The starting design was an 87-residue minibinder of three helices, set against the orfA protein of the ISRm10-1 insertion sequence transposase from Alphaproteobacteria.

Target sequence: MGQALSDDLRIRVLKASAAGMSARQAAARFGVGISTAIRWIARAKEGELTPRPQGWRRPSAVDAHEEFVVALIEERKDVTLDEMVQRLSVERQVKISRSALGAWLRGRGWTFKKRPHTHWSKTGRMS

Starting binder: HFIRFYRSFYSAIQIFREAFEKDKDELSIAELEEILRDLIRQAREYRRRMEELDLSDEEREDVENLLEMARELMREIRRQIRRKRAQ

In silico complex, binder last:
């Protein structure tokens, strides 16, 4: 019978999450710890959140820093991979090789072009 | 059952990240500390289970990448705790 009460709370948290409620909101609403709500939601979503690797699409430490990398390119369209690797290491404490970062960028549609001068360009965009 | 192990860990990391990002500014220091503690505990448990699975070198590398993703999130949560304490 204790199992039935716990299962009921879990189902309510999952329904609230499916309806768009954050883990924090669901936890507060049903009186459970935020970490408990996170664990329940994670278990329910195991199949849905499976990664779809295509080369770069394997999980990467850089995934959480995409906006930072894009900002580096927007500051200077001719920023080099070496410079970006350095900035990620120093400012974000992320270690990634030059080749891995290049593959990661190409997987997101960035191409390094030489004409009229060296610069990064996004797929289908003029630079 | 490496695929099930991998999916479980990947899902946990993504939901921790979603919970942190969605309510970043509203999360209290106590809530952030609870999330951080549980993320650390889970990463340690997944590392322990990795050792039990007799993984190939490729499979081991894949899990190490997930562990690094978890550590990145831990760093972000610690930074947010510091920001809120400075307010």
């Amino acid at each position: 019978m204790g199992q039935a009460l716990s299962d009921d709370l879990r189902i309510r948290v999952l329904k609230a999450s499916a309806a768009g409620m954050s883990a924090r909101q669901a936890a507060a609403r049903f009186g459970v710890g935020i970490s408990t709500a996170i664990r329940w939601i994670a278990r329910a979503k195991e199949g849905e959140l499976t990664p779809r690797p295509q080369g770069w699409r394997r999980p990467s430490a850089v995934d959480a820093h995409e906006e930072f990398v894009v900002a580096l390119i927007e500051e200077r369209k001719d920023v080099t991979l070496d410079e970006m690797v350095q900035r990620l290491s120093v400012e974000r404490q992320v270690k990634i090789s030059r080749s891995a970062l290049g593959a990661w960028l190409r997987g997101r549609g960035w191409t390094f072009k030489k004409r009229p001068h060296t610069h990064w360009s996004k797929t289908g965009r003029m630079s | 059952h490496f695929i099930r192990f991998y999916r479980s860990f990947y899902s946990a990391i993504q939901i921790f990240r979603e919970a942190f990002e969605k309510d970043k500014d509203e999360l209290s220091i106590a809530e952030l500390e609870e999330i951080l503690r549980d993320l650390i505990r889970q990463a340690r448990e997944y590392r322990r289970r990795m050792e039990e699975l007799d993984l190939s070198d490729e499979e081991r590398e894949d899990v190490e990448n997930l562990l690094e993703m978890a550590r990145e999130l831990m760093r972000e949560i610690r930074r947010q705790i510091r920001r809120k304490r400075a307010q």

The binder's first helix lay across a nonpolar patch formed by target I38, I41, A42 and L49. Its second helix met target R24, I34, S35 and R39, and its third reached the target loop around R58 and P59. All structures and changes in binding described here were computed, not measured.

## Round 1: I3Y

Binder I3, near the start of the first helix, had no lasting contact with the target. Changing it to tyrosine left the modelled interface about the same. The larger ring found no steady partner either, which probably explains the indifference, and the edit was not kept.

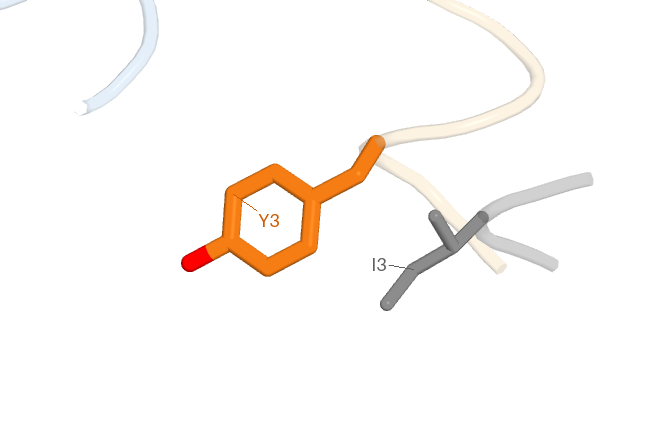
I3Y, with no target residue near enough to draw; close-ups show old side chains in gray, new ones in orange and target residues in blue. These views use one predicted model apiece and draw its polar contacts as dashes; only those that persist from model to model count as bonds in the text.

## Round 2: E72A

In the third helix, binder E72 formed a hydrogen bond with target H65. Alanine here was expected neither to help nor to hurt. The bond disappeared, while binder Y10 gained contact with target T50. Either the bond was worth little or the new packing offset its loss. The starting design stayed.

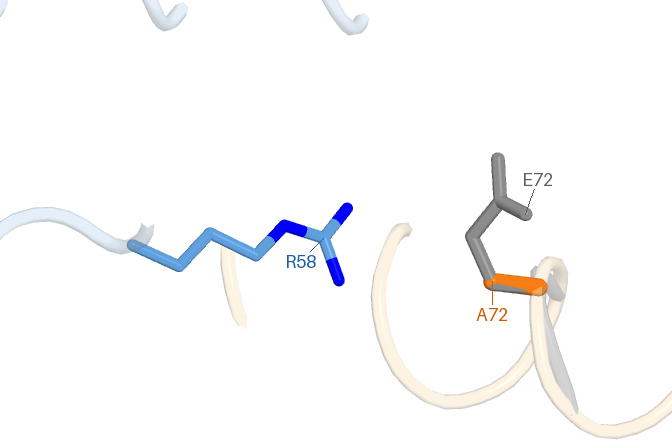
E72A on the binder, shown with target R58.

## Round 3: D23Q

Binder D23, at the end of the first helix, hydrogen-bonded to target S22 and rested against R24. With glutamine in its place, the modelled interface deteriorated, and the edit was dropped. The variant could not be placed reliably on the target. A short, negative side chain plausibly suited the serine and neighboring arginine better than a longer, neutral one.

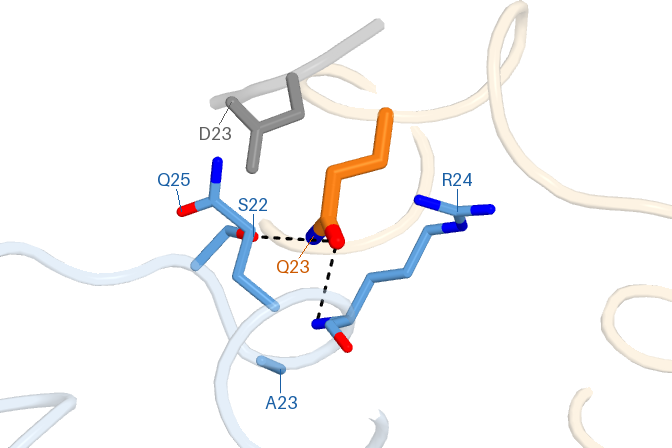
D23Q beside target S22, A23, R24 and Q25.

## Round 4: S11N+E31D+M69S

Each helix received one edit. Binder S11 had hydrogen-bonded to the backbone of target A42, binder E31 had formed a salt bridge with target R24, and binder M69 had lain against target P59 and S60. The combination was expected to hurt and was set aside. No dependable pose emerged. The shorter side chains at 31 and 69 may have fallen short of their partners, but no edit could be singled out.

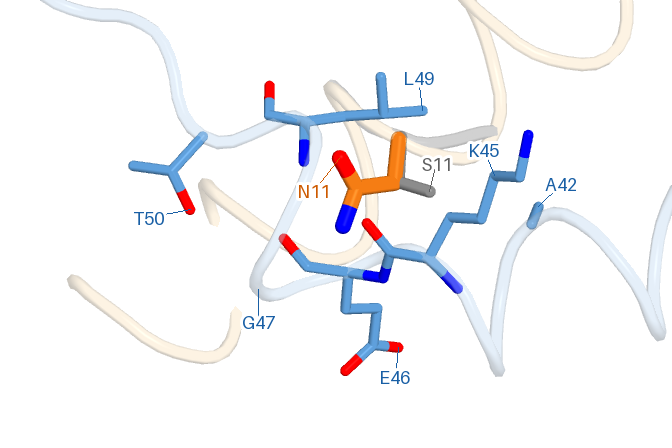
S11N among target residues including A42, K45, E46 and L49.

## Round 5: R17P+E58A+E76D

Binder R17 leaned on target A64, which binder E76 only grazed, and binder E58 paired with the opposite charge of target R58. When all three were edited, the modelled interface deteriorated sharply, so the starting design stood. The variant's position was uncertain. Proline lacks the backbone hydrogen that a helix needs and may have disrupted the first helix, although removing the charge at 58 could also have mattered.

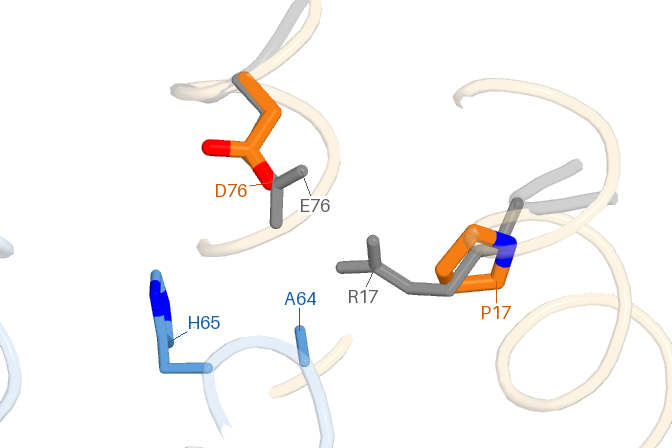
R17P and E76D, with target A64 and H65.

## Round 6: N65S

Serine replaced binder N65, a third-helix residue that only brushed target R58 and P59. The predicted effect was negligible, and the edit was not carried forward. The binder shifted and its S65 settled against target W56, but this contact brought no evident net benefit.

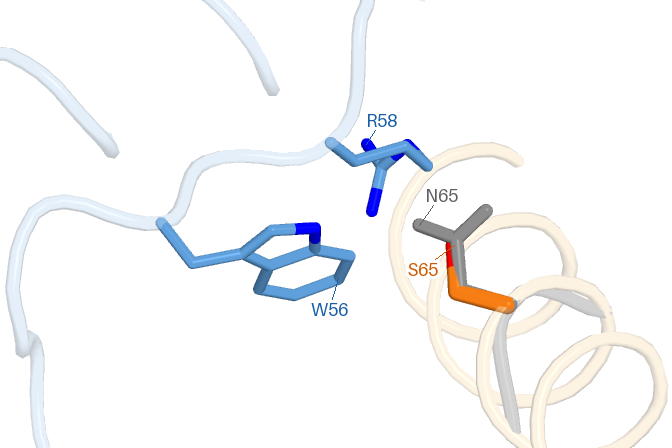
N65S near target W56 and R58.

## Round 7: I35Y+E58H+D62N

Binder I35, in the second helix, nestled against target I34 and I38, while binder E58 and D62 both formed salt bridges with target R58. Together these edits were expected to hurt, and none was kept. Without a trustworthy pose, the cause remained open. Tyrosine may have been too bulky beside the two isoleucines, or the arginine may have missed its acidic partners.

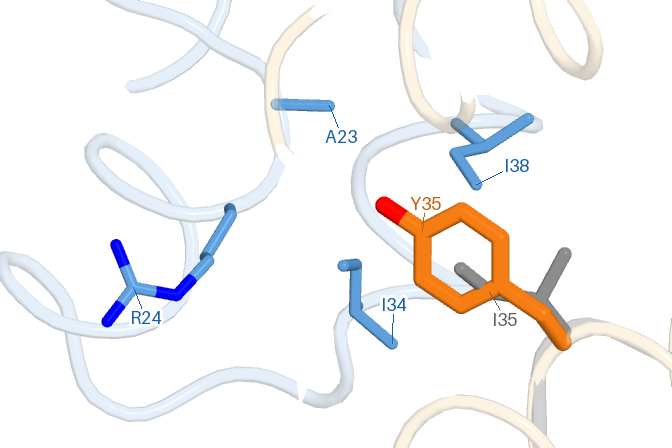
I35Y with target A23, R24, I34 and I38.

## Round 8: S11V+A19L+D38H

Before these edits, binder S11 bonded to the backbone of target A42, binder A19 touched target I38, and binder D38 met target S35 and formed a salt bridge with R39. The modelled interface deteriorated, leaving the start as the best design so far. No clear arrangement was predicted. Crowding by leucine or loss of the salt bridge could have been responsible, so the round said little about valine itself.

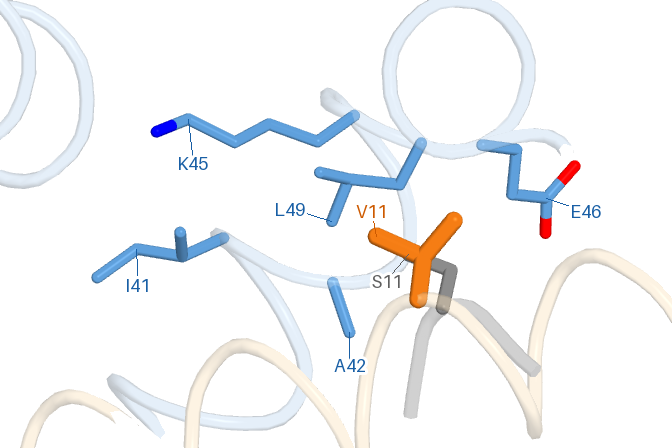
S11V amid target I41, A42, K45, E46 and L49.

## Round 9: I3Y+S11I+N65Y

Tyrosines replaced binder I3 and N65, which had little or no target contact, and isoleucine replaced binder S11, the neighbor of target A42 and E46. The modelled interface improved, and this became the best design so far.

Binder I11 gave up the serine's hydrogen bond but packed against target A42, K45, E46 and L49. The pose shifted, adding contacts with target R24, G33 and I34 and separating binder Y10 from target L49. Neither new tyrosine had a steady partner, and I3Y alone had been neutral. Isoleucine probably suited this site, since even lysine and glutamate offer nonpolar stems to pack against, but its contribution was not isolated.

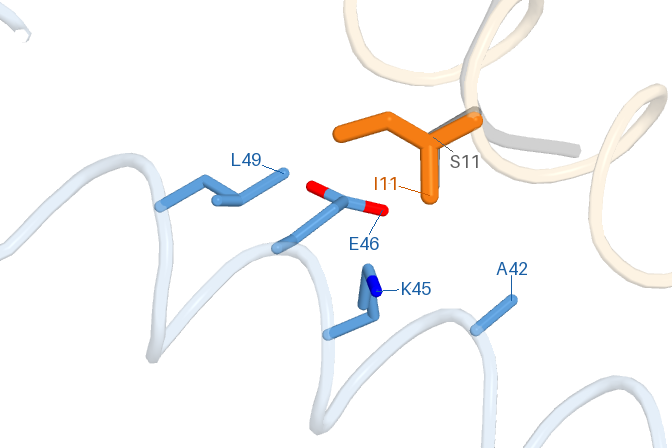
S11I with target A42, K45, E46 and L49.

## Round 10: E34R+I35T

Binder E34 hydrogen-bonded to the backbone of target I34 and S35 and to the S35 side chain. Next to it, binder I35 touched target I34 and I38. Editing the pair was expected to hurt badly, and the variant, which had no settled pose, was discarded. These backbone groups lie at the start of a target helix, where exposed amides favor a negative charge. Arginine would likely fit poorly there, while threonine would offer less nonpolar surface than isoleucine.

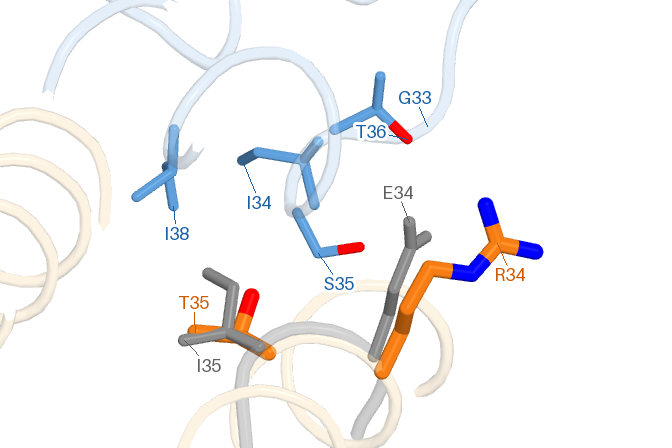
E34R and I35T beside target G33, I34, S35, T36 and I38.

## Round 11: I15S+D62P

Binder I15 covered target I38, I41 and A42, whereas binder D62 no longer had a steady partner. The modelled interface held roughly level with serine and proline in their places, and neither was adopted. Binder S15 touched only target A42, but binder P62 met target R58 and P59, and binder E18 gained a salt bridge with target K45. These gains may have balanced the lost packing.

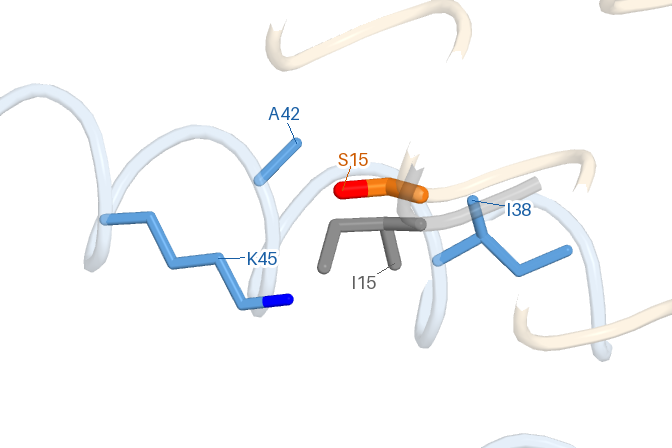
I15S near target I38, A42 and K45.

## Round 12: I11D

Aspartate was placed at binder position 11, where isoleucine had sat among target A42, K45, E46 and L49. A large deterioration of the modelled interface followed, so isoleucine stayed. Although the new contacts could not be established, this single edit showed that the position mattered. Aspartate probably sacrificed nonpolar packing while bringing a negative charge close to target E46.

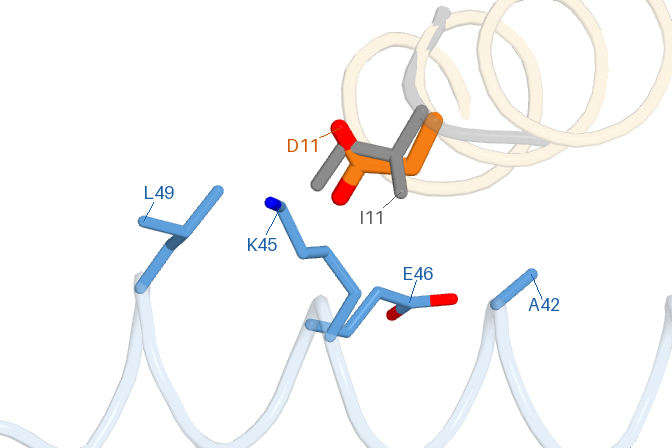
I11D with target A42, K45, E46 and L49.

## Round 13: A12L+D38S

Binder A12, in the first helix, scarcely reached target A42. Binder D38, in the second, touched target S35 and formed a salt bridge with R39. The two edits were expected to help, and both joined the best design so far.

Binder L12 lay against target R39 and A42, while binder S38 held target R39 through a hydrogen bond. Elsewhere, binder Y6 met target W56 and binder R7 bonded to the backbone of target L49. The added packing may have outweighed the lost salt bridge, though neither edit was tried alone.

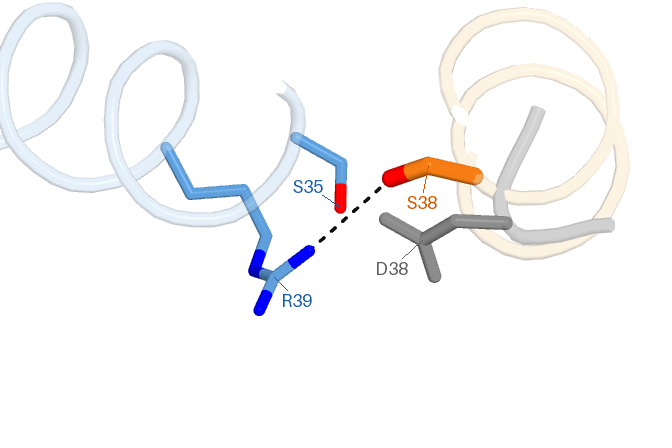
D38S beside target S35 and R39.

## Round 14: I15H+F16Y+Y65A

Binder I15 contacted target I38, I41 and A42, binder F16 also met target I38, and binder Y65 just skimmed target A100. With these edits the modelled interface deteriorated, and they were left behind. Binder H15 traded target I38 for K45, binder Y16 kept its contact, and binder A65 had none. Binder Q42 gained target R39, but binder L12 lost target A42. The polar histidine ring may have fitted this patch awkwardly, though the other edits could have contributed.

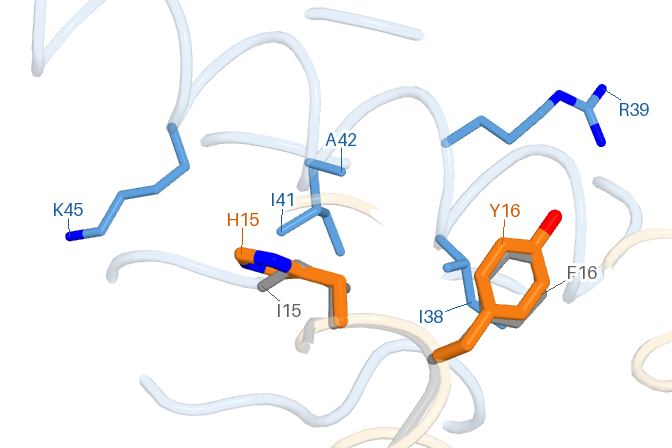
I15H and F16Y with target I38, R39, I41, A42 and K45.

## Round 15: Y3V+E34S+I35L

By now binder Y3 rested on target W56. Binder E34 still capped the target helix at I34 and S35, and binder I35 still met target I34 and I38. This set was expected to hurt considerably and was not retained. The model gave no reliable placement. Serine lacks glutamate's reach and charge, so a lost cap was a plausible cause, alongside altered packing at 3 and 35.

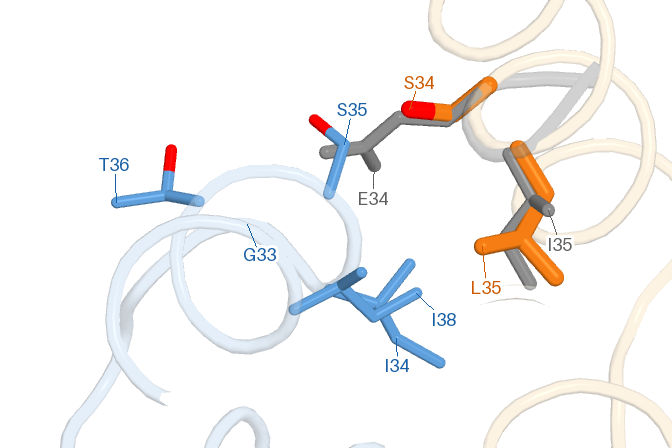
E34S and I35L near target G33, I34, S35, T36 and I38.

## Round 16: K22L+E34V+Q42E

Binder K22 bonded to the backbone of target G20 and touched S22, binder E34 supplied the helix cap, and binder Q42 made only glancing contact with target R39. The modelled interface deteriorated severely, and the edits were rejected.

Binder L22 and V34 still touched target S22 and I34, respectively, but their hydrogen bonds were gone, and binder E42 gained nothing. Binder I35 also lost target I38, and binder S38 lost its bond to target R39. A new backbone hydrogen bond between binder E26 and target R24 apparently could not compensate.

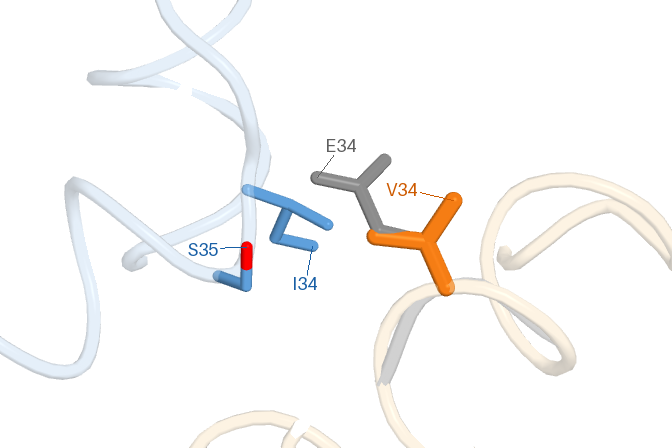
E34V beside target I34 and S35.

## Round 17: I15T

Threonine replaced binder I15 over target I38, I41 and A42. The modelled interface improved, and the edit was kept. Binder T15 preserved that packing and added a hydrogen bond to target K45, which also formed a salt bridge with binder E18. Farther away, binder E61 met target S97, while binder Y6 left target W56.

Threonine seemed to suit the border between nonpolar patch and lysine because it carries both a methyl and a hydroxyl group. Serine and histidine, each tried alongside other edits, had lost touch with target I38.

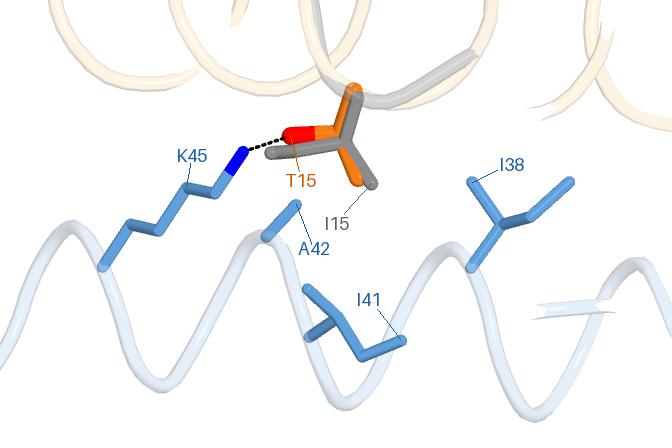
I15T with target I38, I41, A42 and K45.

## The resulting design

The best design overall came from round 17 and carried I3Y+S11I+A12L+I15T+D38S+N65Y. Its interface was modelled with confidence and was predicted to be far better than that of the start.

Final binder: HFYRFYRSFYILIQTFREAFEKDKDELSIAELEEILRSLIRQAREYRRRMEELDLSDEEREDVEYLLEMARELMREIRRQIRRKRAQ

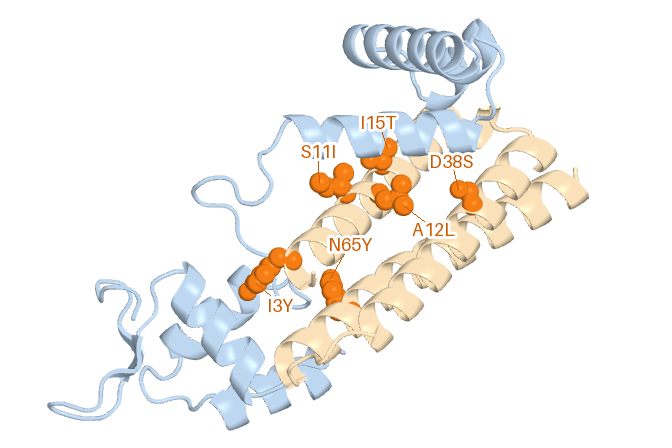
The whole final complex, with the target in pale blue, the binder in pale orange and side chains that differ from the start as orange spheres.

On the binder's first helix, the predictions favored nonpolar packing around target A42, with isoleucine at 11 and leucine at 12, although both arrived with other edits. At 15 they favored threonine, which could pack and also bond to target K45. Serine at binder position 38 was enough to engage target R39.

Around this core they favored acidic side chains: binder D23 and E31 near target R24, and especially binder E34 at the start of the target helix, with I35 packing next to it. Every variant lacking E34 fared far worse, though each also carried other edits. Binder E58 and D62 paired with target R58 in the final model, but the evidence for needing them was weaker.

The predictions argued against aspartate at binder position 11 and glutamine at 23 and, less directly, against removing the glutamate at 34, placing rings at 15 or 35, or putting proline within the first helix.